The binder covers a patch of helix, loop and short stretches of strand, where an exposed phenylalanine and other nonpolar side chains lie among charged residues. This surface belongs to a heavy-metal-associated domain-containing protein from Deinococci, and the binder is an antibody Fv. Nothing here is measured in an experiment: structures and binding effects alike are computed predictions.

Target sequence: MADATARVLMGVRGMDTPEARERVMATLRFVPGVMEVTPGDAGRVAVEYDAGEITAMDLIRALRKIGFLAGME

Starting design: VH: QVQLVQSGAEVKKPGASVKVSCKASGYTFGKRSFNWMRQAPGQGLEWMGWIDPTTGYAKYADKFQGRVTFTLDTSISTAYMELSRLRSDDTAVYYCARASASTNYFLYWGQGTLVTVSS VL: DVVMTQSPLSLPVTLGQPASISCRSSQSIDDSDIITFFHWYLQKPGQSPQLLIYKISNRFSGVPDRFSGSGSGTDFTLKISRVEAEDVGVYYCMQMSPFSATFGQGTKLEIK

A model of the two together, with the target as the first chain:
């Protein structure tokens, strides 16, 4: 079987407090198909996910729903 | 196989505190939140909140804010729930639960811990 | 806060007959929303709750196909096509988001 695992590094605006970072991380971990969420450098988050189930755009949309603007890097 | 084993039943007086443990085994302690629920005798399930084992950040349901504290001891793969200023209506079975691949549903549940608060 | 209201709360059923449980949420649950979900759990007598149906209509692994879930918006339904003795217990609907979870009151299914 083909491995559909993909990885994205996202820059997230407004993730400048521990609380904001936890909101972003918890939301991403909540999405079906997300395997790992790892903090990156300031304002960044790395996500490992099942590309057969979700897309990086789905992750960006999920963050927008909780008030965070994100983009792929 | 993931297992969640909780501490034993407790009897407490009003005004006291109780600390329930939930030990995870089977897979790594992991990156999935520990969720806590309770169920008063003959009543339904009530969500109390969660703790993120990667950061230690906890979210509490509004009803319990200020009275409940979630903590972790990652060295022994154990989550704790402490409820203070106990009242008789805190008598309930307390459950911990975890997801497997996502935090969006509770797949693994502990066996429950009966906490009885009586004078 | 989202309020989940189940009906009926008590459901006596004859073996082999169908059963239906309704759950209504106080807020619409968008079925395209990947961060707000609706699930059904079963708590059999003397046991911890177990996942039955996730994301409205998906049977969890090992759940018999006599169970089905449906609904959208604020109205959701769990159906059992032919009730068996092992189906006895309390059924809970649940809404979940990253920072909140709410259970319905529960529906106690009993064989009459």
């Amino acid at each position: 079987m083909a491995d559909a695992t993909a990885r994205v590094l996202m820059g997230v605006r407004g993730m400048d407090t521990p609380e904001a970072r936890e909101r972003v991380m918890a939301t991403l971990r909540f999405v079906p198909g997300v395997m790992e969420v790892t903090p990156g450098d300031a304002g960044r988050v790395a996500v490992e996910y099942d590309a057969g189930e979700i897309t990086a755009m789905d992750l960006i949309r999920a963050l927008r729903k909780i008030g965070f603007l994100a983009g792929m890097e | 196989q993931v297992q969640l084993v909780q501490s034993g039943a407790e009897v407490k007086k009003p005004g006291a505190s109780v600390k329930v443990s939930c030990k995870a085994s089977g897979y790594t302690f992991g990156k999935r939140s520990f969720n806590w629920m309770r169920q008063a005798p003959g009543q339904g399930l009530e969500w109390m909140g969660w703790i993120d084992p990667t950061t230690g950040y906890a979210k509490y349901a509004d009803k319990f804010q200020g009275r409940v504290t979630f903590t972790l001891d990652t060295s022994i793969s154990t989550a704790y729930m402490e409820l203070s200023r106990l009242r008789s209506d805190d008598t309930a079975v307390y459950y911990c639960a975890r997801a497997s691949a996502s935090t969006n549903y509770f797949l693994y549940w502990g066996q429950g811990t009966l906490v009885t608060v009586s004078s | 806060d989202v309020v989940m209201t189940q009906s009926p709360l008590s459901l006596p059923v004859t073996l082999g007959q169908p059963a239906s449980i309704s759950c209504r949420s106080s807020q619409s649950i968008d079925d395209s929303d990947i961060i707000t979900f609706f699930h059904w759990y079963l708590q059999k007598p003397g046991q911890s709750p177990q996942l039955l149906i996730y994301k409205i209509s998906n049977r969890f692994s090992g759940v018999p196909d006599r169970f089905s879930g449906s609904g959208s918006g604020t109205d959701f339904t769990l159906k059992i096509s032919r009730v068996e003795a092992e189906d006895v217990g309390v059924y809970y609907c649940m809404q979940m988001s990253p920072f909140s979870a709410t259970f319905g009151q529960g529906t106690k299914l009993e064989i009459k």

The prefixes H: and L: mark the binder's heavy and light chains, and residues without a prefix are the target's. Numbering runs sequentially along each chain. Each variant is made from, and compared with, the best design so far, called the reference. Its mutations carry forward only if it becomes the new reference.

What happens with H:Ser102→Trp and H:Thr103→Tyr in CDR-H3?

The modelled interaction gets weaker. The serine only grazes Pro32 and the threonine has no steady partner, whereas both new rings rest on Pro32 and the tryptophan also reaches Gly33 and Glu53. However, L:Ile34 loses Ala62, so the added bulk may disturb the fit elsewhere.

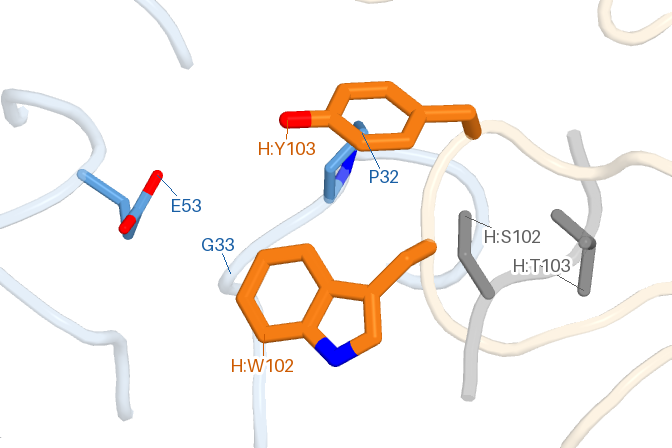
H:Ser102→Trp and H:Thr103→Tyr near Pro32, Gly33 and Glu53, with the old binder overlaid on the new pose (old side chains gray, new orange, target residues blue). In every panel, a dashed line is a polar contact in that particular model; the text follows the consensus of the predictions, so the two can differ.

How does H:Asn104→Tyr in CDR-H3 fare with L:Ser97→Ala in CDR-L3?

By the model, binding is about as likely as before. The tyrosine keeps the asparagine's contact with Phe30 and adds Arg29, while either residue at L:97 just brushes Phe30. The binder shifts, gaining some contacts and losing others, which may cancel out.

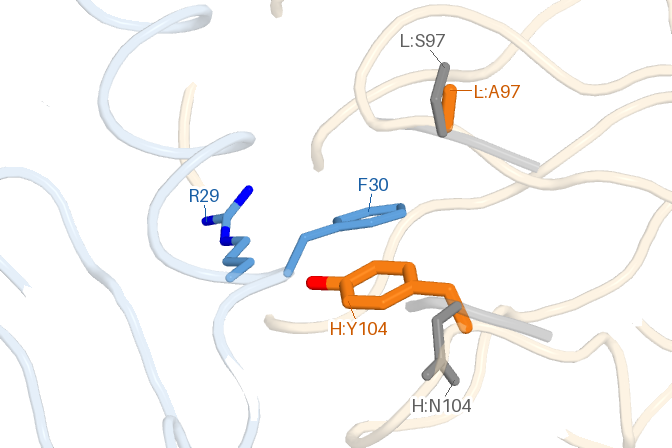
H:Asn104→Tyr and L:Ser97→Ala beside Arg29 and Phe30, with the old binder overlaid on the new pose.

What about H:Tyr57→Gln in CDR-H2 with L:Pro98→Leu in CDR-L3?

This variant is far less likely to bind, by the model. In the reference, the tyrosine lies against Glu22 and the proline against Thr27 and Phe30, all on one helix. The variant cannot be placed reliably, so there are no new contacts to interpret.

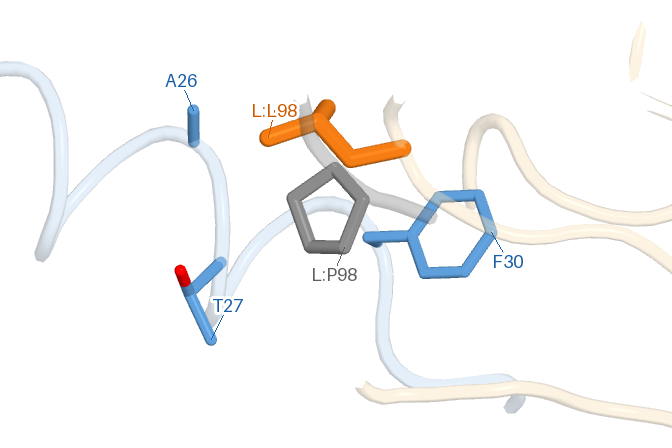
L:Pro98→Leu near Ala26, Thr27 and Phe30.

What does L:Ile35→Trp do in CDR-L1?

The modelled interface deteriorates. The isoleucine sits against Ala62 and Lys65, and with tryptophan the binder's position becomes uncertain. A broad, rigid ring may be too large for this spot on the helix.

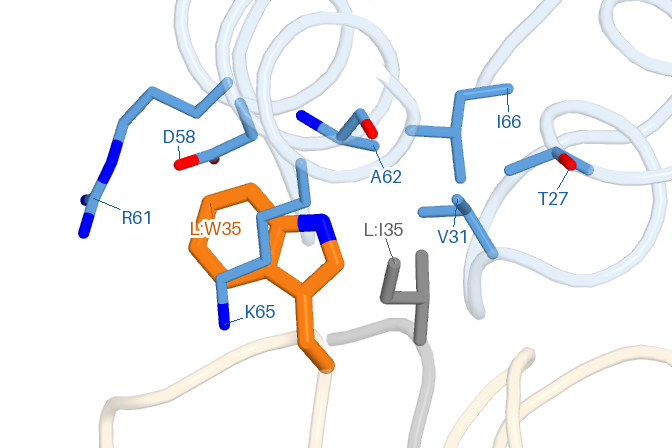
L:Ile35→Trp among target residues including Val31, Ala62 and Lys65.

And L:Phe37→Val, in the same loop?

The modelled interaction gets stronger, and this variant becomes the reference. The phenylalanine touches Phe30 and Pro32, while the valine touches only Phe30. A smaller nonpolar side chain may let the surrounding loops settle against the target, even though it gives up a contact itself.

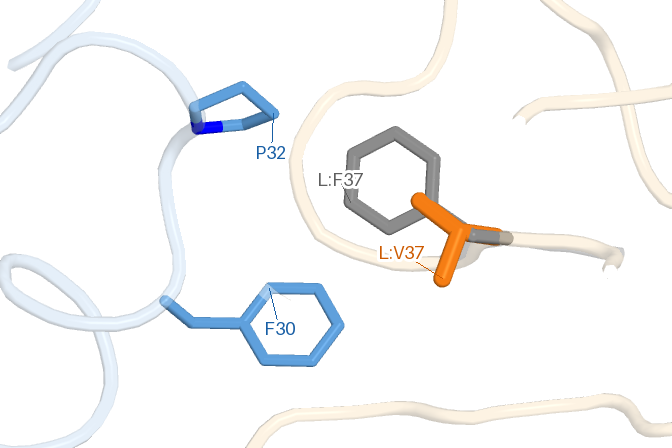
L:Phe37→Val beside Phe30 and Pro32.

What follows from H:Thr54→Asp in CDR-H2 and L:Pro98→Phe in CDR-L3?

The modelled interface deteriorates sharply. The aspartate turns a hydrogen bond with Arg29 into a salt bridge, but the phenylalanine meets Ala26 and Thr27 where proline meets Thr27 and Phe30. The binder moves, breaking hydrogen bonds from H:Arg32 to the Arg29 backbone and from H:Thr55 to Glu22. That disruption plausibly outweighs the new charge pairing.

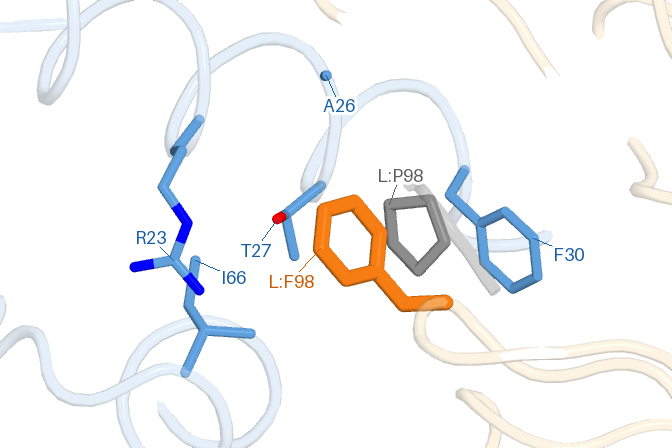
L:Pro98→Phe near Ala26, Thr27 and Phe30.

How do H:Tyr57→Val in CDR-H2 and H:Asn104→Asp in CDR-H3 work together?

They make the modelled interaction much weaker. Valine still touches Glu22 and aspartate still touches Phe30, but the asparagine's hydrogen bond to the Phe30 backbone disappears, as does the bond from H:Thr55 to Glu22. Aspartate lacks the amide's hydrogen bond donor, which could explain part of the loss.

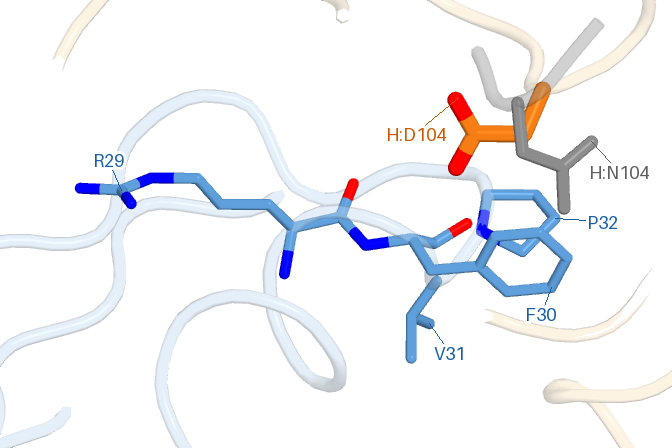
H:Asn104→Asp beside Arg29, Phe30, Val31 and Pro32.

What is the effect of H:Arg32→Asn in CDR-H1 with L:Phe99→Leu in CDR-L3?

Binding becomes less likely, by the model. The arginine hydrogen-bonds to the backbone of Arg29 and Val34, whereas the shorter asparagine finds no lasting partner, and H:Ser102 also loses its hold on Gly33. Leucine preserves the packing against Arg23 and Ala26, so the missing arginine is the likelier cause.

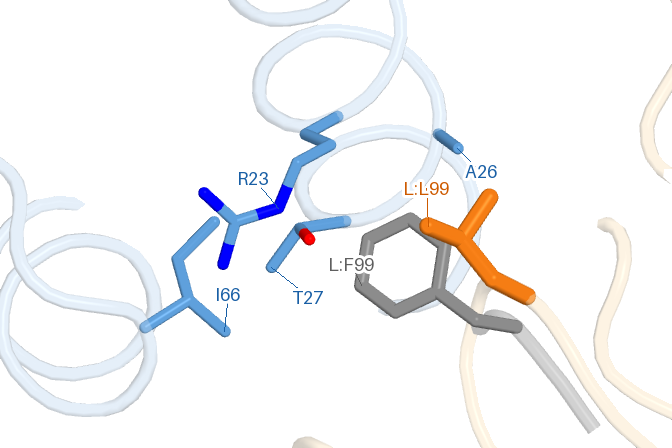
L:Phe99→Leu near Arg23, Ala26, Thr27 and Ile66.

What if L:Ile34→Val in CDR-L1 accompanies L:Ser97→Trp in CDR-L3?

The modelled interaction weakens greatly. Valine retains the isoleucine's contacts with Val31 and Asp58 but trades Ala62 for Ile54. Tryptophan, like serine, hardly reaches Phe30. Some heavy-chain contacts with Glu22 and Gly33 vanish, though these changes do not clearly explain so large a drop.

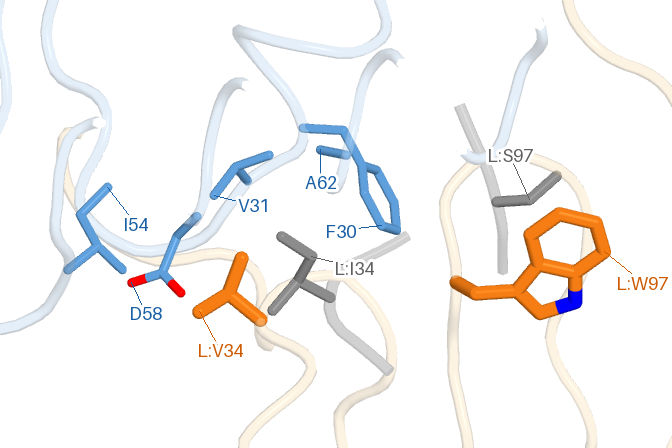
L:Ile34→Val and L:Ser97→Trp with Phe30, Val31, Ile54, Asp58 and Ala62.

Where do H:Ser102→Gly in CDR-H3 and L:Met96→Ile in CDR-L3 lead?

The modelled interface improves, and both mutations enter the reference. Glycine keeps the serine's backbone-to-backbone hydrogen bond with Gly33 and adds one with Val34, perhaps because having no side chain lets the loop approach more closely. Isoleucine rests on Phe30 as methionine does. Their separate contributions are unknown.

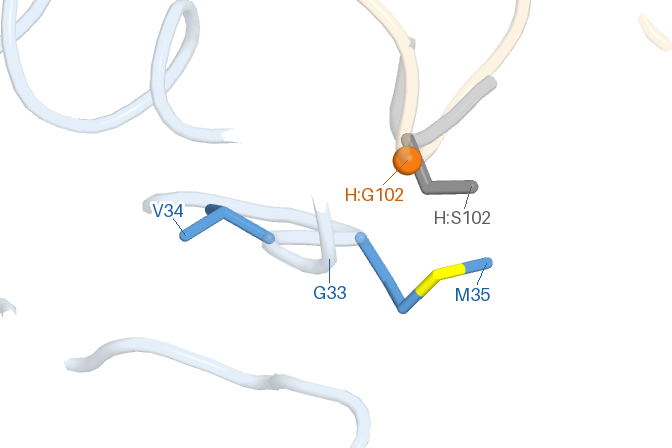
H:Ser102→Gly alongside Gly33, Val34 and Met35.

What comes of pairing L:Pro98→Arg with L:Phe99→Ile in CDR-L3?

By the model, binding is much less likely. The original pair covers Arg23, Ala26, Thr27 and Phe30, and the variant has no dependable placement. A long, charged side chain may be a poor substitute for a compact proline that also restrains the loop.

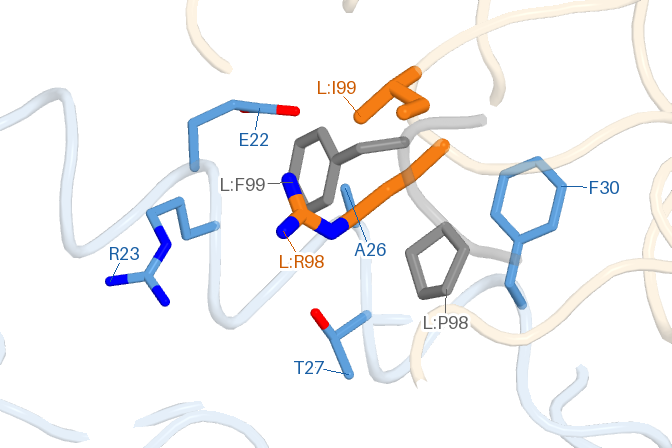
L:Pro98→Arg and L:Phe99→Ile near Arg23, Ala26, Thr27 and Phe30.

How does H:Trp50→Tyr in CDR-H2 compare?

The modelled interaction is essentially unchanged. Tryptophan leans on Ala26, while tyrosine lies against Glu22 and hydrogen-bonds to it. H:Tyr57 gains Pro18 and Glu19 as L:Ile34 loses Asp58, suggesting a roughly even exchange.

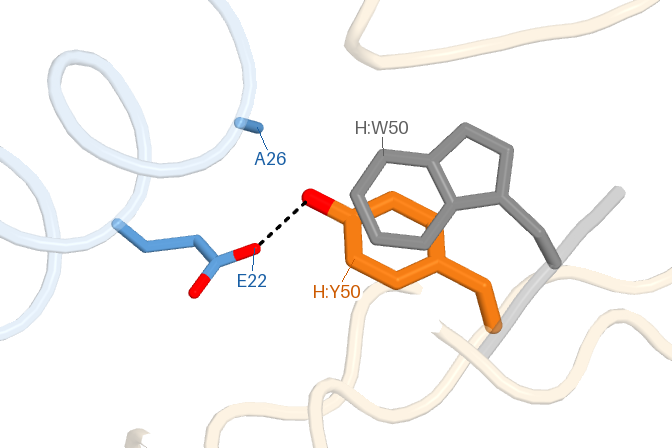
H:Trp50→Tyr beside Glu22 and Ala26.

What do H:Arg32→Phe in CDR-H1 and H:Trp50→Phe in CDR-H2 do?

The modelled interface deteriorates severely. Neither phenylalanine holds a steady contact, so the arginine's hydrogen bonds to the backbone of Arg29, Val34 and Met35 go, along with the tryptophan's packing on Ala26. L:Val37 also leaves Phe30. A phenyl ring cannot replace those hydrogen bonds, which probably contributes.

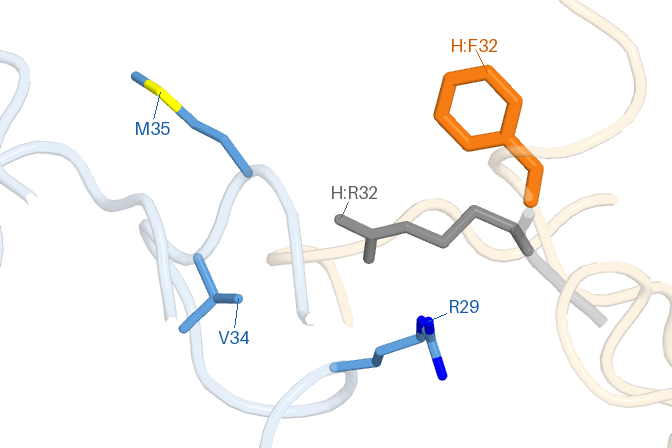
H:Arg32→Phe near Arg29, Val34 and Met35.

How about H:Gly102→Met in CDR-H3 with L:Ile34→Asp in CDR-L1?

The modelled interaction gets far weaker. Methionine packs against Gly33 and Met35 but gives up the backbone bond to Val34. Aspartate touches Pro32 instead of the isoleucine's Val31, Asp58 and Ala62. Its negative charge probably suits neither that partly nonpolar patch nor nearby Asp58, although either mutation could be responsible.

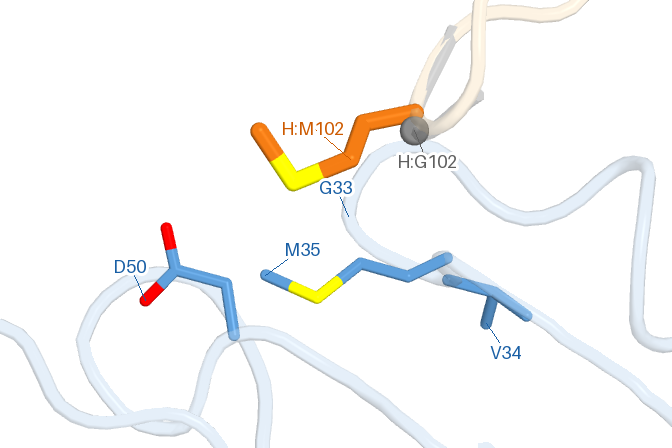
H:Gly102→Met with Gly33, Val34, Met35 and Asp50.

What results from H:Arg32→Trp in CDR-H1 plus H:Gly102→Ile in CDR-H3?

The model makes this variant far less likely to bind. Tryptophan keeps none of the arginine's bonds to the target backbone, and isoleucine retains the glycine's bond to Gly33 but not to Val34. Both appear to loosen the same stretch of target, and H:Thr54 loses its bond to Arg29 too.

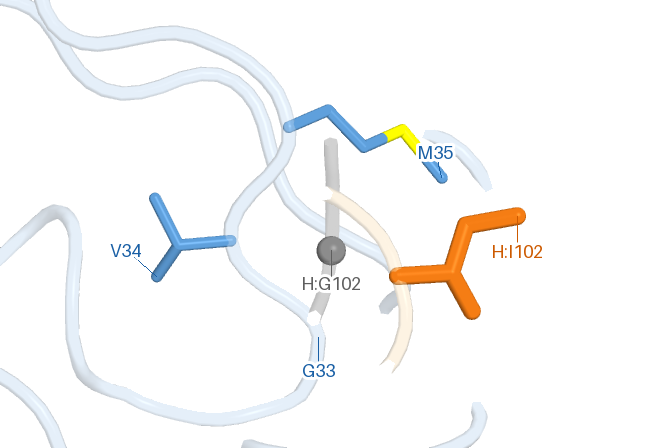
H:Gly102→Ile alongside Gly33, Val34 and Met35.

How does the design respond to H:Thr54→Ser in CDR-H2 and L:Ser97→Asn in CDR-L3?

The modelled interface holds about level. Serine has a hydroxyl, like threonine, and preserves the hydrogen bond to Arg29. Position L:97 stays at the fringe of Phe30, so both mutations seem to leave the local chemistry largely intact.

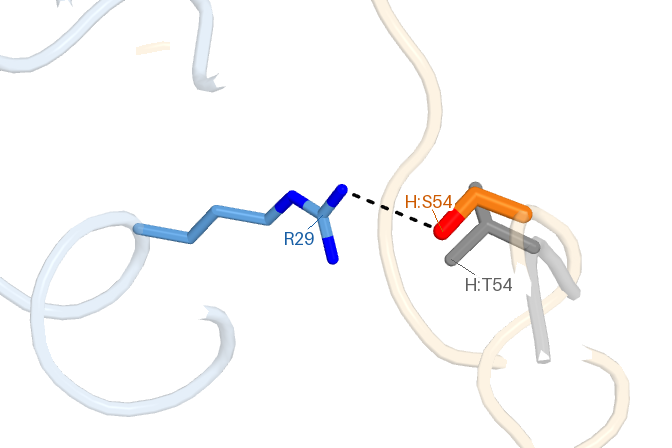
H:Thr54→Ser beside Arg29.

And with H:Arg32→Tyr in CDR-H1 and H:Gly102→Ala in CDR-H3?

The modelled interaction weakens. Tyrosine makes no stable contact in place of the arginine's hydrogen bonds. Alanine only skims the stretch from Arg29 to Val34, without the glycine's backbone bonds. Even a methyl group may hinder close approach, though losing the arginine could also account for the result.

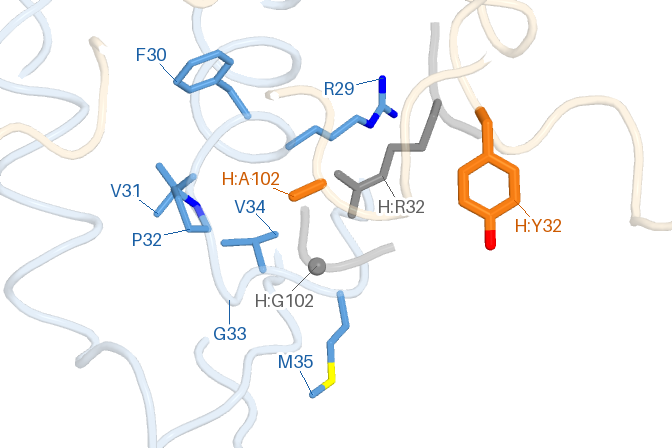
H:Gly102→Ala and H:Arg32→Tyr along the target from Arg29 to Met35.

What happens with H:Phe29→Arg in CDR-H1 and H:Thr54→Asn in CDR-H2?

Binding is more likely, by the model, and this variant becomes the reference. The phenylalanine has no steady target contact, but H:Arg29 lies against Met35 and Glu36 and forms salt bridges with Glu36 and Glu48. H:Asn54 packs against the target's Arg29 in place of the threonine's hydrogen bond, and the H:Gly30 backbone gains a bond to Glu36. Matching the acidic strands with a positive charge is a plausible explanation, though neither mutation is tested alone.

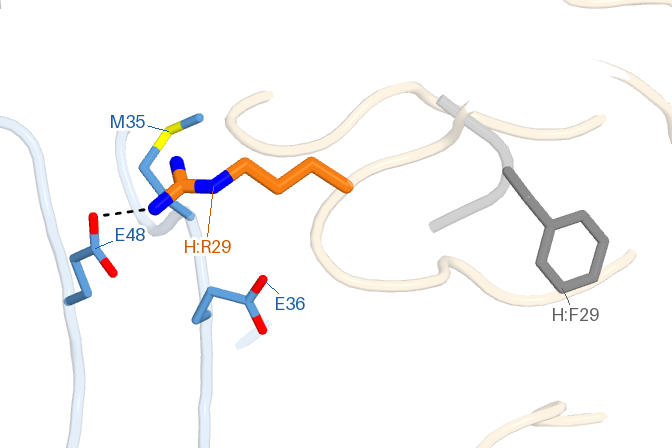
H:Phe29→Arg near Met35, Glu36 and Glu48, with the old binder overlaid on the new pose.

Which design is best overall?

It carries L:Phe37→Val, H:Ser102→Gly, L:Met96→Ile, H:Phe29→Arg and H:Thr54→Asn, and by the model it is far more likely to bind than the starting design.

Final sequence: VH: QVQLVQSGAEVKKPGASVKVSCKASGYTRGKRSFNWMRQAPGQGLEWMGWIDPNTGYAKYADKFQGRVTFTLDTSISTAYMELSRLRSDDTAVYYCARASAGTNYFLYWGQGTLVTVSS VL: DVVMTQSPLSLPVTLGQPASISCRSSQSIDDSDIITVFHWYLQKPGQSPQLLIYKISNRFSGVPDRFSGSGSGTDFTLKISRVEAEDVGVYYCMQISPFSATFGQGTKLEIK

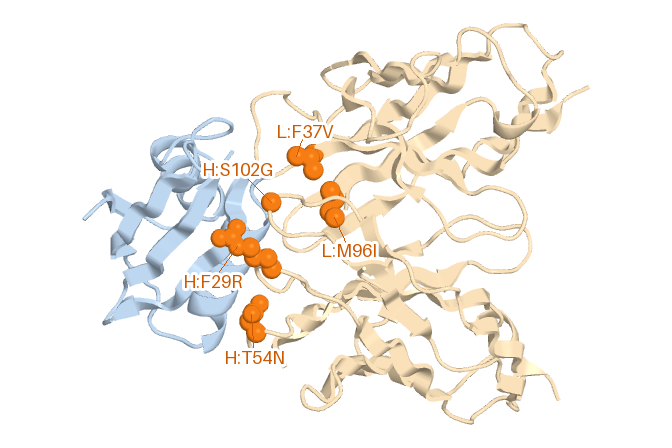
The final complex, with the target pale blue, the binder pale orange and side chains that differ from the start as orange spheres.

What does this target want from a binder?

The predictions favor compact nonpolar side chains around Phe30, supplied by L:Ile35, L:Val37, L:Ile96 and L:Pro98. Beside them, L:Ile34 covers Val31 and Ala62, while the aromatic H:Trp50, H:Tyr57 and L:Phe99 line the helix from Glu22 to Ala26.

They also favor hydrogen bonds to the exposed backbone from Arg29 to Val34, made by a long donor at H:Arg32, an amide at H:Asn104 and the main chain of H:Gly102. Opposite charges meet around this core: H:Arg29 with Glu36 and Glu48, H:Asp52 with the target's Arg29, and L:Lys55 with Glu53. There is some latitude for tyrosine at H:50 or H:104, and for small neutral residues at H:54 and L:97.

The predictions disfavor replacing H:Arg32 or L:Pro98, adding bulk at H:102, putting tryptophan at L:35 or L:97, placing aspartate at L:34 or H:104, and removing the rings at H:57 or L:99. Most of these lessons are inferred from paired mutations. The clearest evidence on size comes from L:35 and L:37, where single mutations show that the model prefers a branched aliphatic side chain to an aromatic ring.